Editing an antibody against Guillardia theta ycf35

A tryptophan sits beside a proline in a loop of ycf35, an uncharacterized protein from Guillardia theta, and offers a binder a broad ring to lean on. From that loop, the site on this target extends across helices and strands.

The target sequence is: MSHFSKIKTALKDLDLLKQSLNDLAIKWYVKDNIVKGYKDQITFANIVIPQNNNYDIGFVWNGVEYQLVADLQFWQQPWSVEFFLNKLTQRYAYNSILKMANDTGFHPVNETVKENGLIKLTLQRWRP

The starting antibody Fv is: VH: QVQLQESGPGLVKPSETLSLTCTVSGFSIRDSEIHWVRQAPGKGLEWLGVIQNPGYTNYNTPFTSRLTISVDTSKNQFSLKLSSVTAADTAVYYCARSRGVRPEHWGQGTLVTVSS VL: EIVLTQSPDFQSVTPKEKVTITCRASQSLNYPLHWYQQKPDQSPKLLIKHIVIRESGIPSRFSGSGSGTDFTLTINSLEAEDAATYYCQQTRSFPRTFGQGTKLEIK

Backbone model:
């Protein structure tokens, strides 16, 4: 059994995932698609988030969604794992709504950011 | 009431490090990004970088080797350090808050002059 | 890097006229294009976010439009207080970039 933890997400679109990481200023790359774990364990990942300790974080497609894959004892991100995923999921949901609106003829007409960080986005179908 | 206030020395000598502080109130720094933007006299706005509290940063390309943006959460303060300054770094420096990706609330700005 | 080019650089305008300012992006944008107003000796102020959404407290005479690479800020009935420099900004990618600015002066 590897030391990697695999955490379920709802992240299904690679381009939206990339854009959401960009929005959060989280650096990522696609290079050889290899993530290292404890004792030089290796797994493949569709996206790699590098860490200074060389125990990188990956997102891996499992046939349904992109799972976060990491050796959590070497987690060095500024955010806890839970907060990291909550922020990423919020940004992903926001970008997904904007993409859907663009694809289906809706336009954003209002955006409110609440004190707890929740974003309310109101869309309107374009009408002549 | 969201407030941001830039502070620091108004005069910096060439080759030294410019250091500025942005003191914030009226919002949670946990849920906000702080941008630094500067404006040379008579010129347009130049985006320098952003920090997501507590530490994701992204810097504009020309500044990656000279710029550091940081946060001290216990003091509600963000800092900018720009090393090896020249006269070209003379500008008004702004900090600005965003809750998303765009600056929404701006400080009043502070002029920094680089001169001997 | 996405370059934003505004037009015109400067415009002398008469009160009550309709004014348009354009912003052209070097790459296609979706919605992350925003407009700021900066009055003389003041900080920038967010006017419009995501091309079309007015920020709270912004008068209805300000509107935004556009898609792809071409965007427009419109002031439908200019008031004297609207004399300022206007900037577009994109947040589609890093680095965030501003247009060079459009200065409006009252005749």
């Amino acid at each position: 059994m590897s030391h990697f933890s695999k955490i379920k997400t709802a992240l299904k679109d690679l381009d939206l995932l990339k854009q959401s990481l960009n929005d959060l200023a989280i650096k990522w790359y696609v290079k050889d698609n290899i993530v290292k774990g404890y004792k030089d364990q290796i797994t493949f990942a569709n996206i790699v988030i590098p860490q200074n300790n060389n125990y990188d974080i990956g997102f891996v497609w499992n046939g349904v969604e992109y799972q976060l894959v990491a050796d959590l004892q070497f987690w060095q991100q500024p955010w806890s794992v839970e907060f990291f995923l909550n922020k990423l999921t919020q940004r992903y949901a926001y970008n997904s709504i904007l993409k859907m609106a663009n694809d289906t003829g809706f336009h954003p007409v209002n955006e409110t950011v609440k004190e707890n960080g929740l974003i309310k986005l109101t869309l309107q179908r374009w009408r002549p | 009431q969201v407030q941001l206030q830039e502070s620091g020395p108004g005069l910096v000598k060439p080759s030294e490090t410019l250091s500025l502080t942005c003191t914030v109130s009226g919002f949670s720094i946990r849920d906000s990004e702080i941008h630094w933007v500067r404006q040379a006299p008579g010129k347009g706005l130049e985006w320098l970088g952003v920090i997501q509290n507590p530490g994701y940063t992204n810097y504009n390309t020309p500044f990656t080797s000279r710029l550091t943006i940081s946060v001290d959460t216990s003091k509600n303060q963000f800092s900018l350090k720009l090393s090896s300054v020249t006269a070209a770094d003379t500008a008004v420096y702004y900090c600005a808050r965003s809750r998303g990706v765009r600056p929404e609330h701006w400080g009043q700005g502070t002029l920094v002059t680089v001169s001997s | 890097e996405i370059v934003l080019t505004q037009s015109p650089d400067f415009q002398s305008v008469t009160p009550k006229e309709k004014v348009t300012i354009t912003c052209r992006a070097s790459q296609s944008l979706n919605y992350p294009l925003h407009w700021y107003q900066q009055k003389p000796d003041q900080s920038p102020k967010l006017l419009i976010k995501h091309i079309v959404i007015r920020e709270s407290g912004i008068p209805s005479r300000f509107s935004g439009s556009g898609s792809g690479t071409d965007f427009t800020l419109t002031i439908n009935s200019l008031e004297a207080e609207d004399a300022a420099t206007y900037y577009c900004q994109q947040t589609r990618s890093f680095p965030r970039t501003f247009g060079q600015g459009t200065k409006l002066e009252i005749k």

All structures and effects described here are inferred from computer predictions, not measured. Binder residues carry H: or L: for the heavy or light chain, target residues have no prefix, and numbering is sequential along each chain. Each step begins from the parent sequence, the best design so far.

Step 1 combines H:E33Y, H:P54A and L:Y31L. H:E33 has no steady contact, H:P54 rests on P78 and W79, and L:Y31 lies against L98, N102 and P108 while hydrogen bonding to the F106 backbone. If you make these edits, predicted binding stays about level, so the parent sequence stands. H:Y33 reaches L24 and A25, but H:A54 keeps only W79 and L:L31 only L98. Gains and losses may cancel.

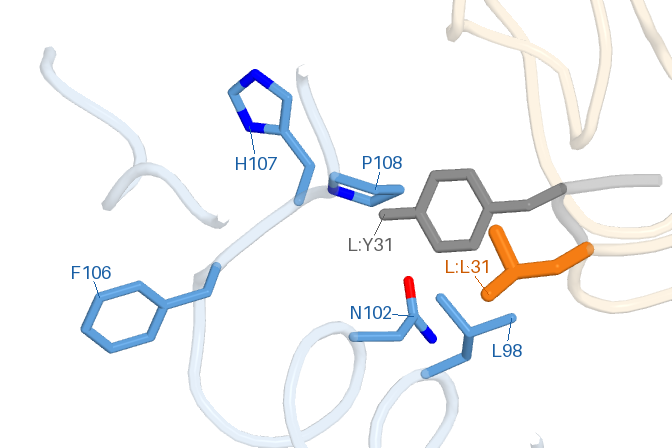
L:Y31L is shown with L98, N102, F106 and P108, with the old side chain gray, the new one orange and target residues blue. Here and below, any dashes link polar atoms that lie close in one sampled model; only those that persist from model to model count as bonds in the text.

Step 2 is L:F94N in CDR-L3, where the phenylalanine touches N22 and A25. This variant's affinity is estimated to be far higher than that of the parent sequence, and the edit is kept. The asparagine hydrogen bonds to the N22 backbone, and L:R96 gains a bond to the D23 backbone. Backbone groups near a helix end often have room for polar partners, so a small amide probably suits this spot better than a bulky ring.

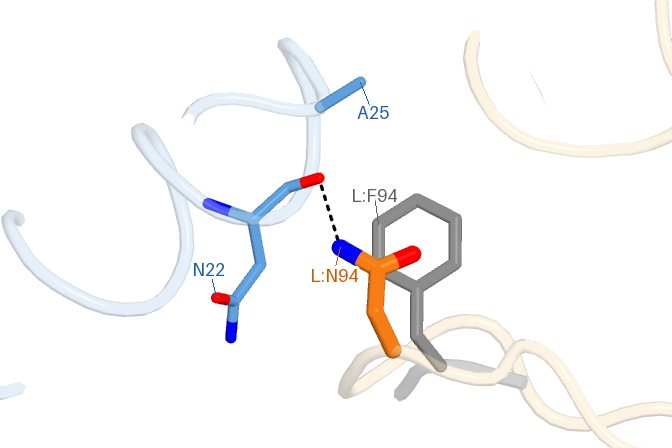
L:F94N is shown with N22 and A25.

Step 3 is H:Y56M in CDR-H2. The tyrosine spans A25, I26, Q77, P78, W79 and F84, and hydrogen bonds to Q77. So edited, the binder is predicted to bind much as before, and the parent sequence stays. Methionine retains I26, P78 and W79, while H:Q52 gains a bond to the L24 backbone. Nonpolar cover of these loops may matter more than the bond to Q77.

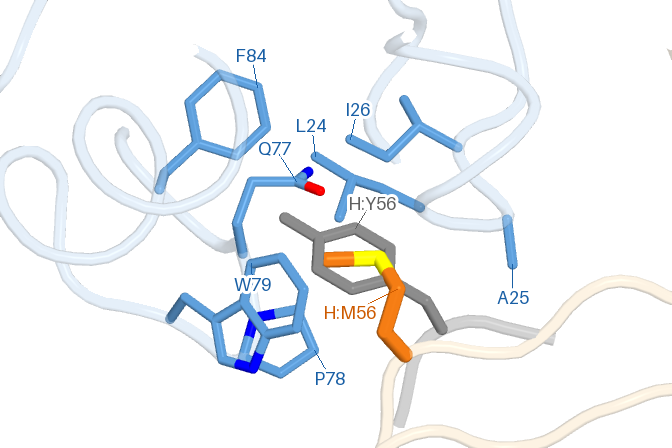
H:Y56M is shown with I26, Q77, P78, W79 and F84.

Step 4 is L:I53M in CDR-L2, where isoleucine lies along strand residues P108, V109 and N110. If you make this edit, predicted binding rises slightly, and it carries forward. Methionine keeps those neighbours and adds E111, although L:H50 loses its bond to that glutamate. The longer, unbranched side chain probably follows the strand farther.

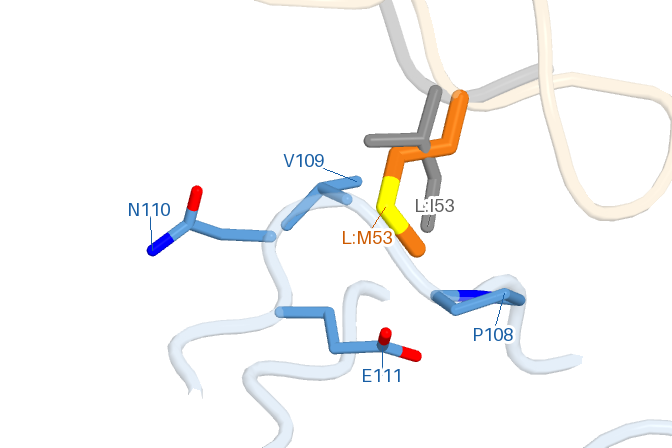
L:I53M is shown with P108, V109, N110 and E111.

Step 5 combines H:N58Q, H:G100L and L:P32Y. The old residues only graze the target: H:N58 at A25 and K27, H:G100 at R91, and L:P32 at Q19. Affinity is estimated to be slightly higher, and all three join the parent sequence. H:Q58 meets A25 and bonds to the I26 backbone. H:L100 settles among Y94, E111, V113 and I119, while L:Y32 touches Q19 and L98 and bonds to N95. Larger side chains seem to fill unused space, though no single edit can take the credit.

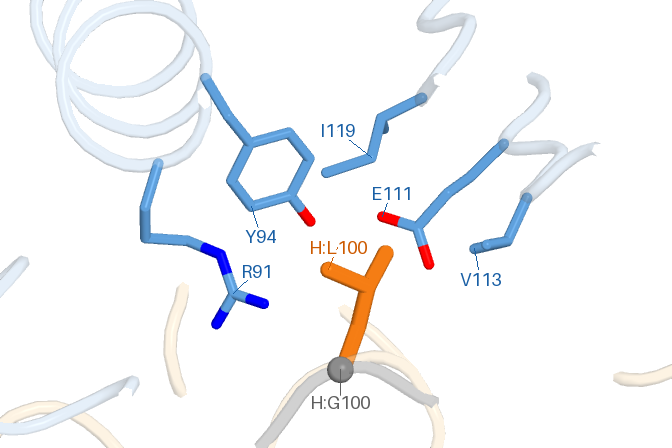
H:G100L is shown with R91, Y94, E111, V113 and I119.

Step 6 pairs H:R99L with L:Y31L. The arginine touches V113 and bonds to the V113 and K114 backbones. The tyrosine now covers L98, A101, N102, H107 and P108, still bonding to F106. With this pair, the binder is expected to bind about as before, and neither edit is kept. H:L99 retains V113, and L:L31 retains L98 and N102. Leucine side chains cannot hydrogen bond, but a new bond from H:R102 to Y94 may partly compensate.

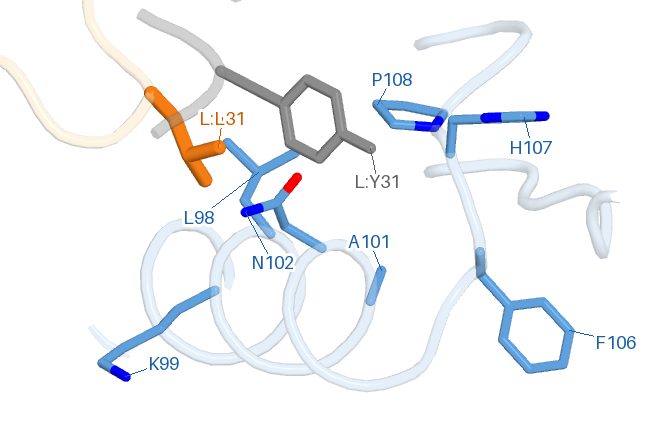
L:Y31L is shown with L98, A101, N102, F106, H107 and P108.

Step 7 combines H:N53K, L:N30Y and L:V52F. Beforehand, H:N53 skims W79, L:N30 touches N102, and L:V52 touches H107. If you make these edits, modelled binding hardly moves, and the parent sequence remains. The lysine lies against P78 and W79, the tyrosine adds K99, and the phenylalanine still meets H107. Nearby, H:P54 loses P78 and L:Y31 loses H107, so the added bulk may simply displace existing contacts.

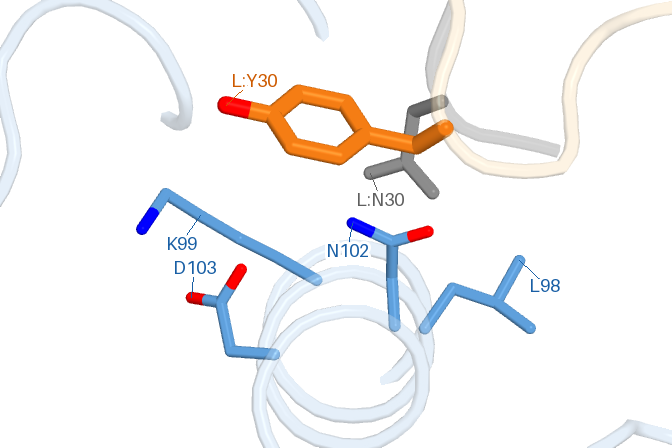
L:N30Y is shown with L98, K99, N102 and D103.

Step 8 is H:Y56K, replacing the tyrosine that bridges A25, I26, Q77 through W79, and F84. Affinity is estimated to be lower than that of the parent sequence, and the edit is dropped. Lysine touches I26 and P78 and still bonds to Q77, but gives up A25, W79 and F84. Elsewhere, H:R99 loses its backbone bonds. Methionine kept W79 without the Q77 bond and was tolerated, which suggests that this patch prefers nonpolar cover to a charge.

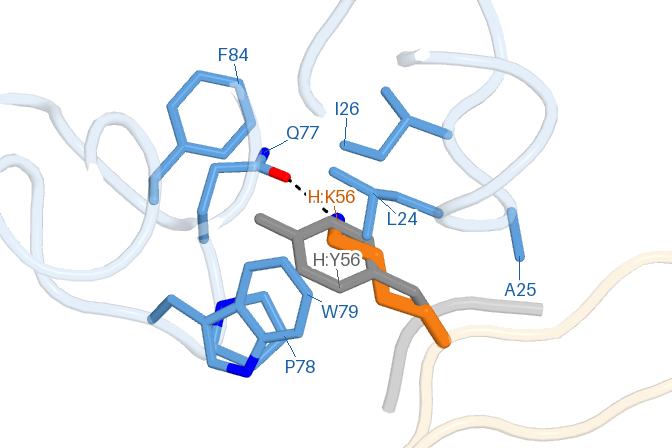
H:Y56K is shown with I26, Q77, P78, W79 and F84.

Step 9 pairs H:E33Y with H:R99L. The glutamate only brushes D23, while the arginine touches V113 and bonds to the V113 and K114 backbones. Carrying both edits, the binder is predicted to bind slightly more readily and becomes the parent sequence. H:Y33 rests on L24 and bonds to R91, and H:L99 stays against V113, although L:N94 loses its bond to the N22 backbone. Replacing an acid near the acidic D23 plausibly helps. Each edit appeared earlier alongside L:Y31L, which may have masked a benefit, but neither is tested alone.

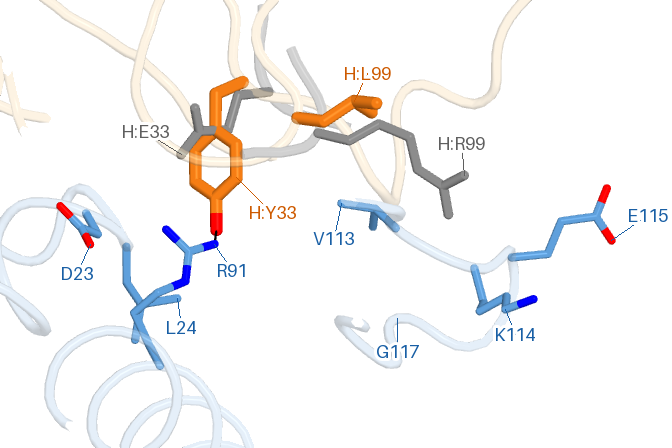
H:R99L and H:E33Y are shown with D23, L24, R91, V113 and K114.

Step 10 pairs L:M53L with L:R92Y. The methionine runs from P108 to E111, and the arginine scarcely reaches D15 and Q19. If you make these edits, predicted binding stays roughly put, and neither is retained. Leucine holds only V109 and N110, while tyrosine settles on Q19. The shorter reach along the strand may be offset by that contact and by L:V52 meeting P108 and W126.

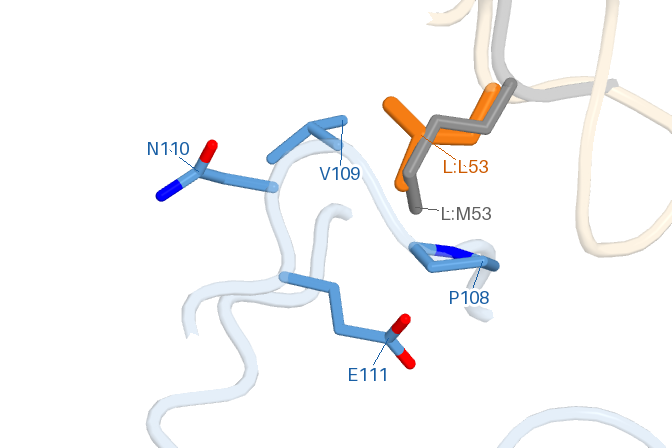
L:M53L is shown with P108, V109, N110 and E111.

Step 11 is H:Y56L, with the tyrosine still spanning A25, I26, Q77 through W79, and F84. Estimated affinity is close to that of the parent sequence, which stays. Leucine touches only P78 and W79. Like methionine, it is uncharged and covers the tryptophan, which appears to be enough here.

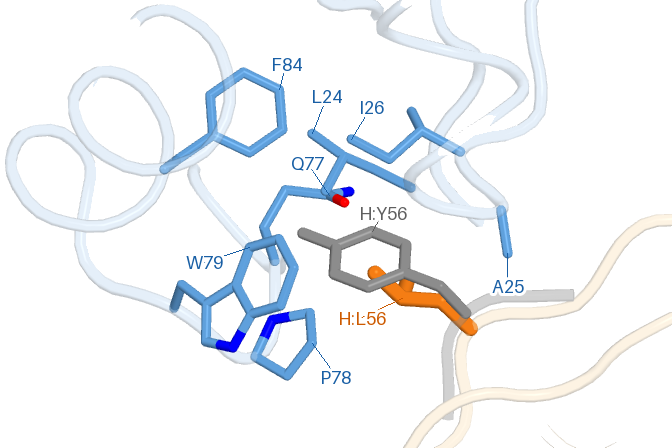
H:Y56L is shown with I26, Q77, P78, W79 and F84.

Step 12 is H:V101M in CDR-H3, where valine makes only glancing contact with D23. With this edit, the binder is expected to bind much as before, so valine remains. Methionine lies against D23, and H:Y33 trades its bond to R91 for one to the D23 backbone. More nonpolar surface against an acidic residue probably offers little.

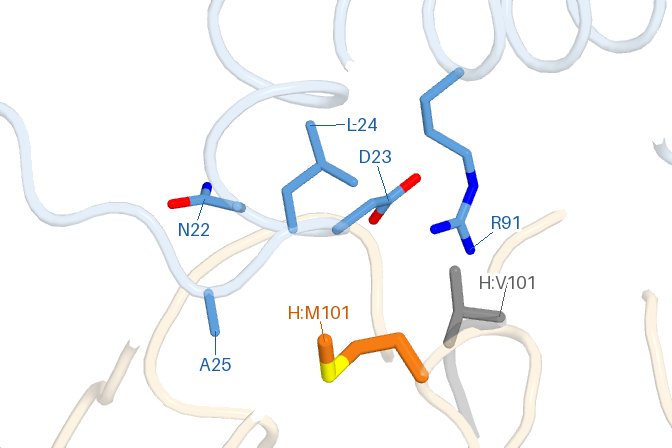
H:V101M is shown with N22, D23, L24 and R91.

Step 13 is L:Y31R in CDR-L1. The tyrosine covers L98, A101, N102, H107 and P108 and bonds to the F106 backbone. If you make this edit, predicted binding goes down, so it is discarded. Arginine preserves the F106 bond but loses L98 and A101, and heavy-chain bonds to R91, A25 and N22 also disappear. Leucine kept L98 in both of its combinations, so lost nonpolar contact with this helix, or the added charge, is a plausible cause.

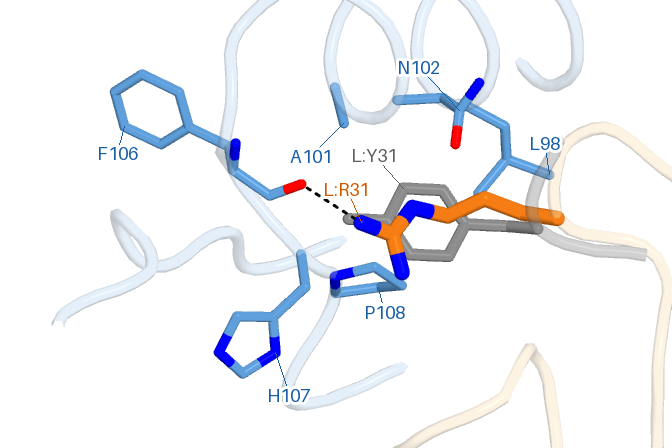
L:Y31R is shown with L98, A101, N102, F106, H107 and P108.

Step 14 combines H:Y56L, H:T57W and H:L100I. H:Y56 covers the patch around W79, and H:T57 shares a backbone hydrogen bond with A25. H:L100 touches R91, Y94, E111, V113 and I119, with its backbone bonded to R91. Affinity is estimated to be close to that of the parent sequence, which is retained. H:L56 covers A25, I26, P78 and W79, H:W57 keeps the backbone bond and adds K27, and H:I100 loses only the packing against R91. The main nonpolar patches stay covered, which likely explains the similar result.

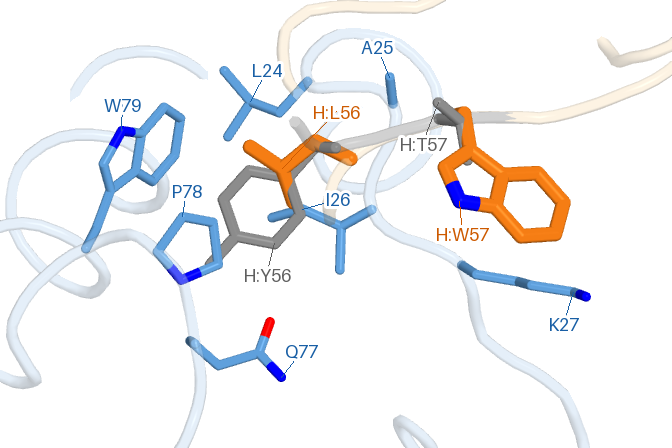
H:Y56L and H:T57W are shown with A25, I26, K27, P78 and W79.

The best design overall comes from step 9 and is predicted to bind far better than the start. It carries H:E33Y, H:N58Q, H:R99L, H:G100L, L:P32Y, L:I53M and L:F94N.

Its sequence is: VH: QVQLQESGPGLVKPSETLSLTCTVSGFSIRDSYIHWVRQAPGKGLEWLGVIQNPGYTQYNTPFTSRLTISVDTSKNQFSLKLSSVTAADTAVYYCARSLLVRPEHWGQGTLVTVSS VL: EIVLTQSPDFQSVTPKEKVTITCRASQSLNYYLHWYQQKPDQSPKLLIKHIVMRESGIPSRFSGSGSGTDFTLTINSLEAEDAATYYCQQTRSNPRTFGQGTKLEIK

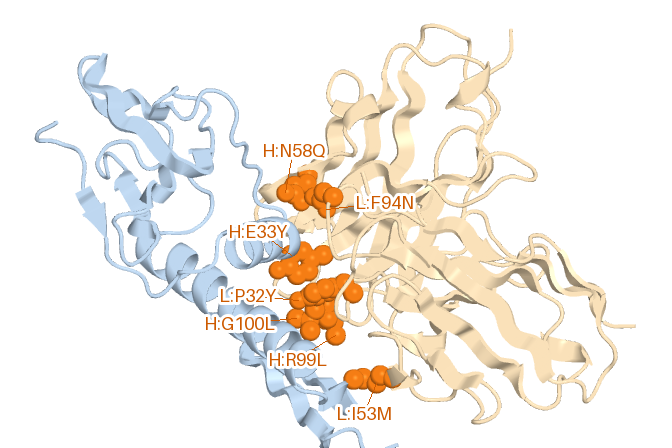
The final complex is shown with the target pale blue, the binder pale orange and side chains that differ from the start as orange spheres.

Against this target, the predictions most clearly favor a small polar side chain near N22, as L:N94 gives the only large gain. They also favor uncharged, largely nonpolar residues where H:Y56 covers P78 and W79 and where L:Y31 meets L98. Methionine or leucine can stand in for H:Y56, whereas leucine in place of L:Y31 is seen only alongside other edits.

Smaller predicted gains come from the long, flexible L:M53 along the P108 to E111 strand, and from two groups whose members cannot be judged separately. One puts aliphatic H:L100 among Y94, V113 and I119, with H:Q58 and L:Y32 supplying both packing and hydrogen bonds. The other puts aromatic H:Y33 by L24 and R91, and nonpolar H:L99 on V113.

The predictions argue against a bulky phenyl ring in place of L:N94, and against positive charges in place of H:Y56 or L:Y31, even when a hydrogen bond survives. They give no reason to add bulk that merely trades one contact for another.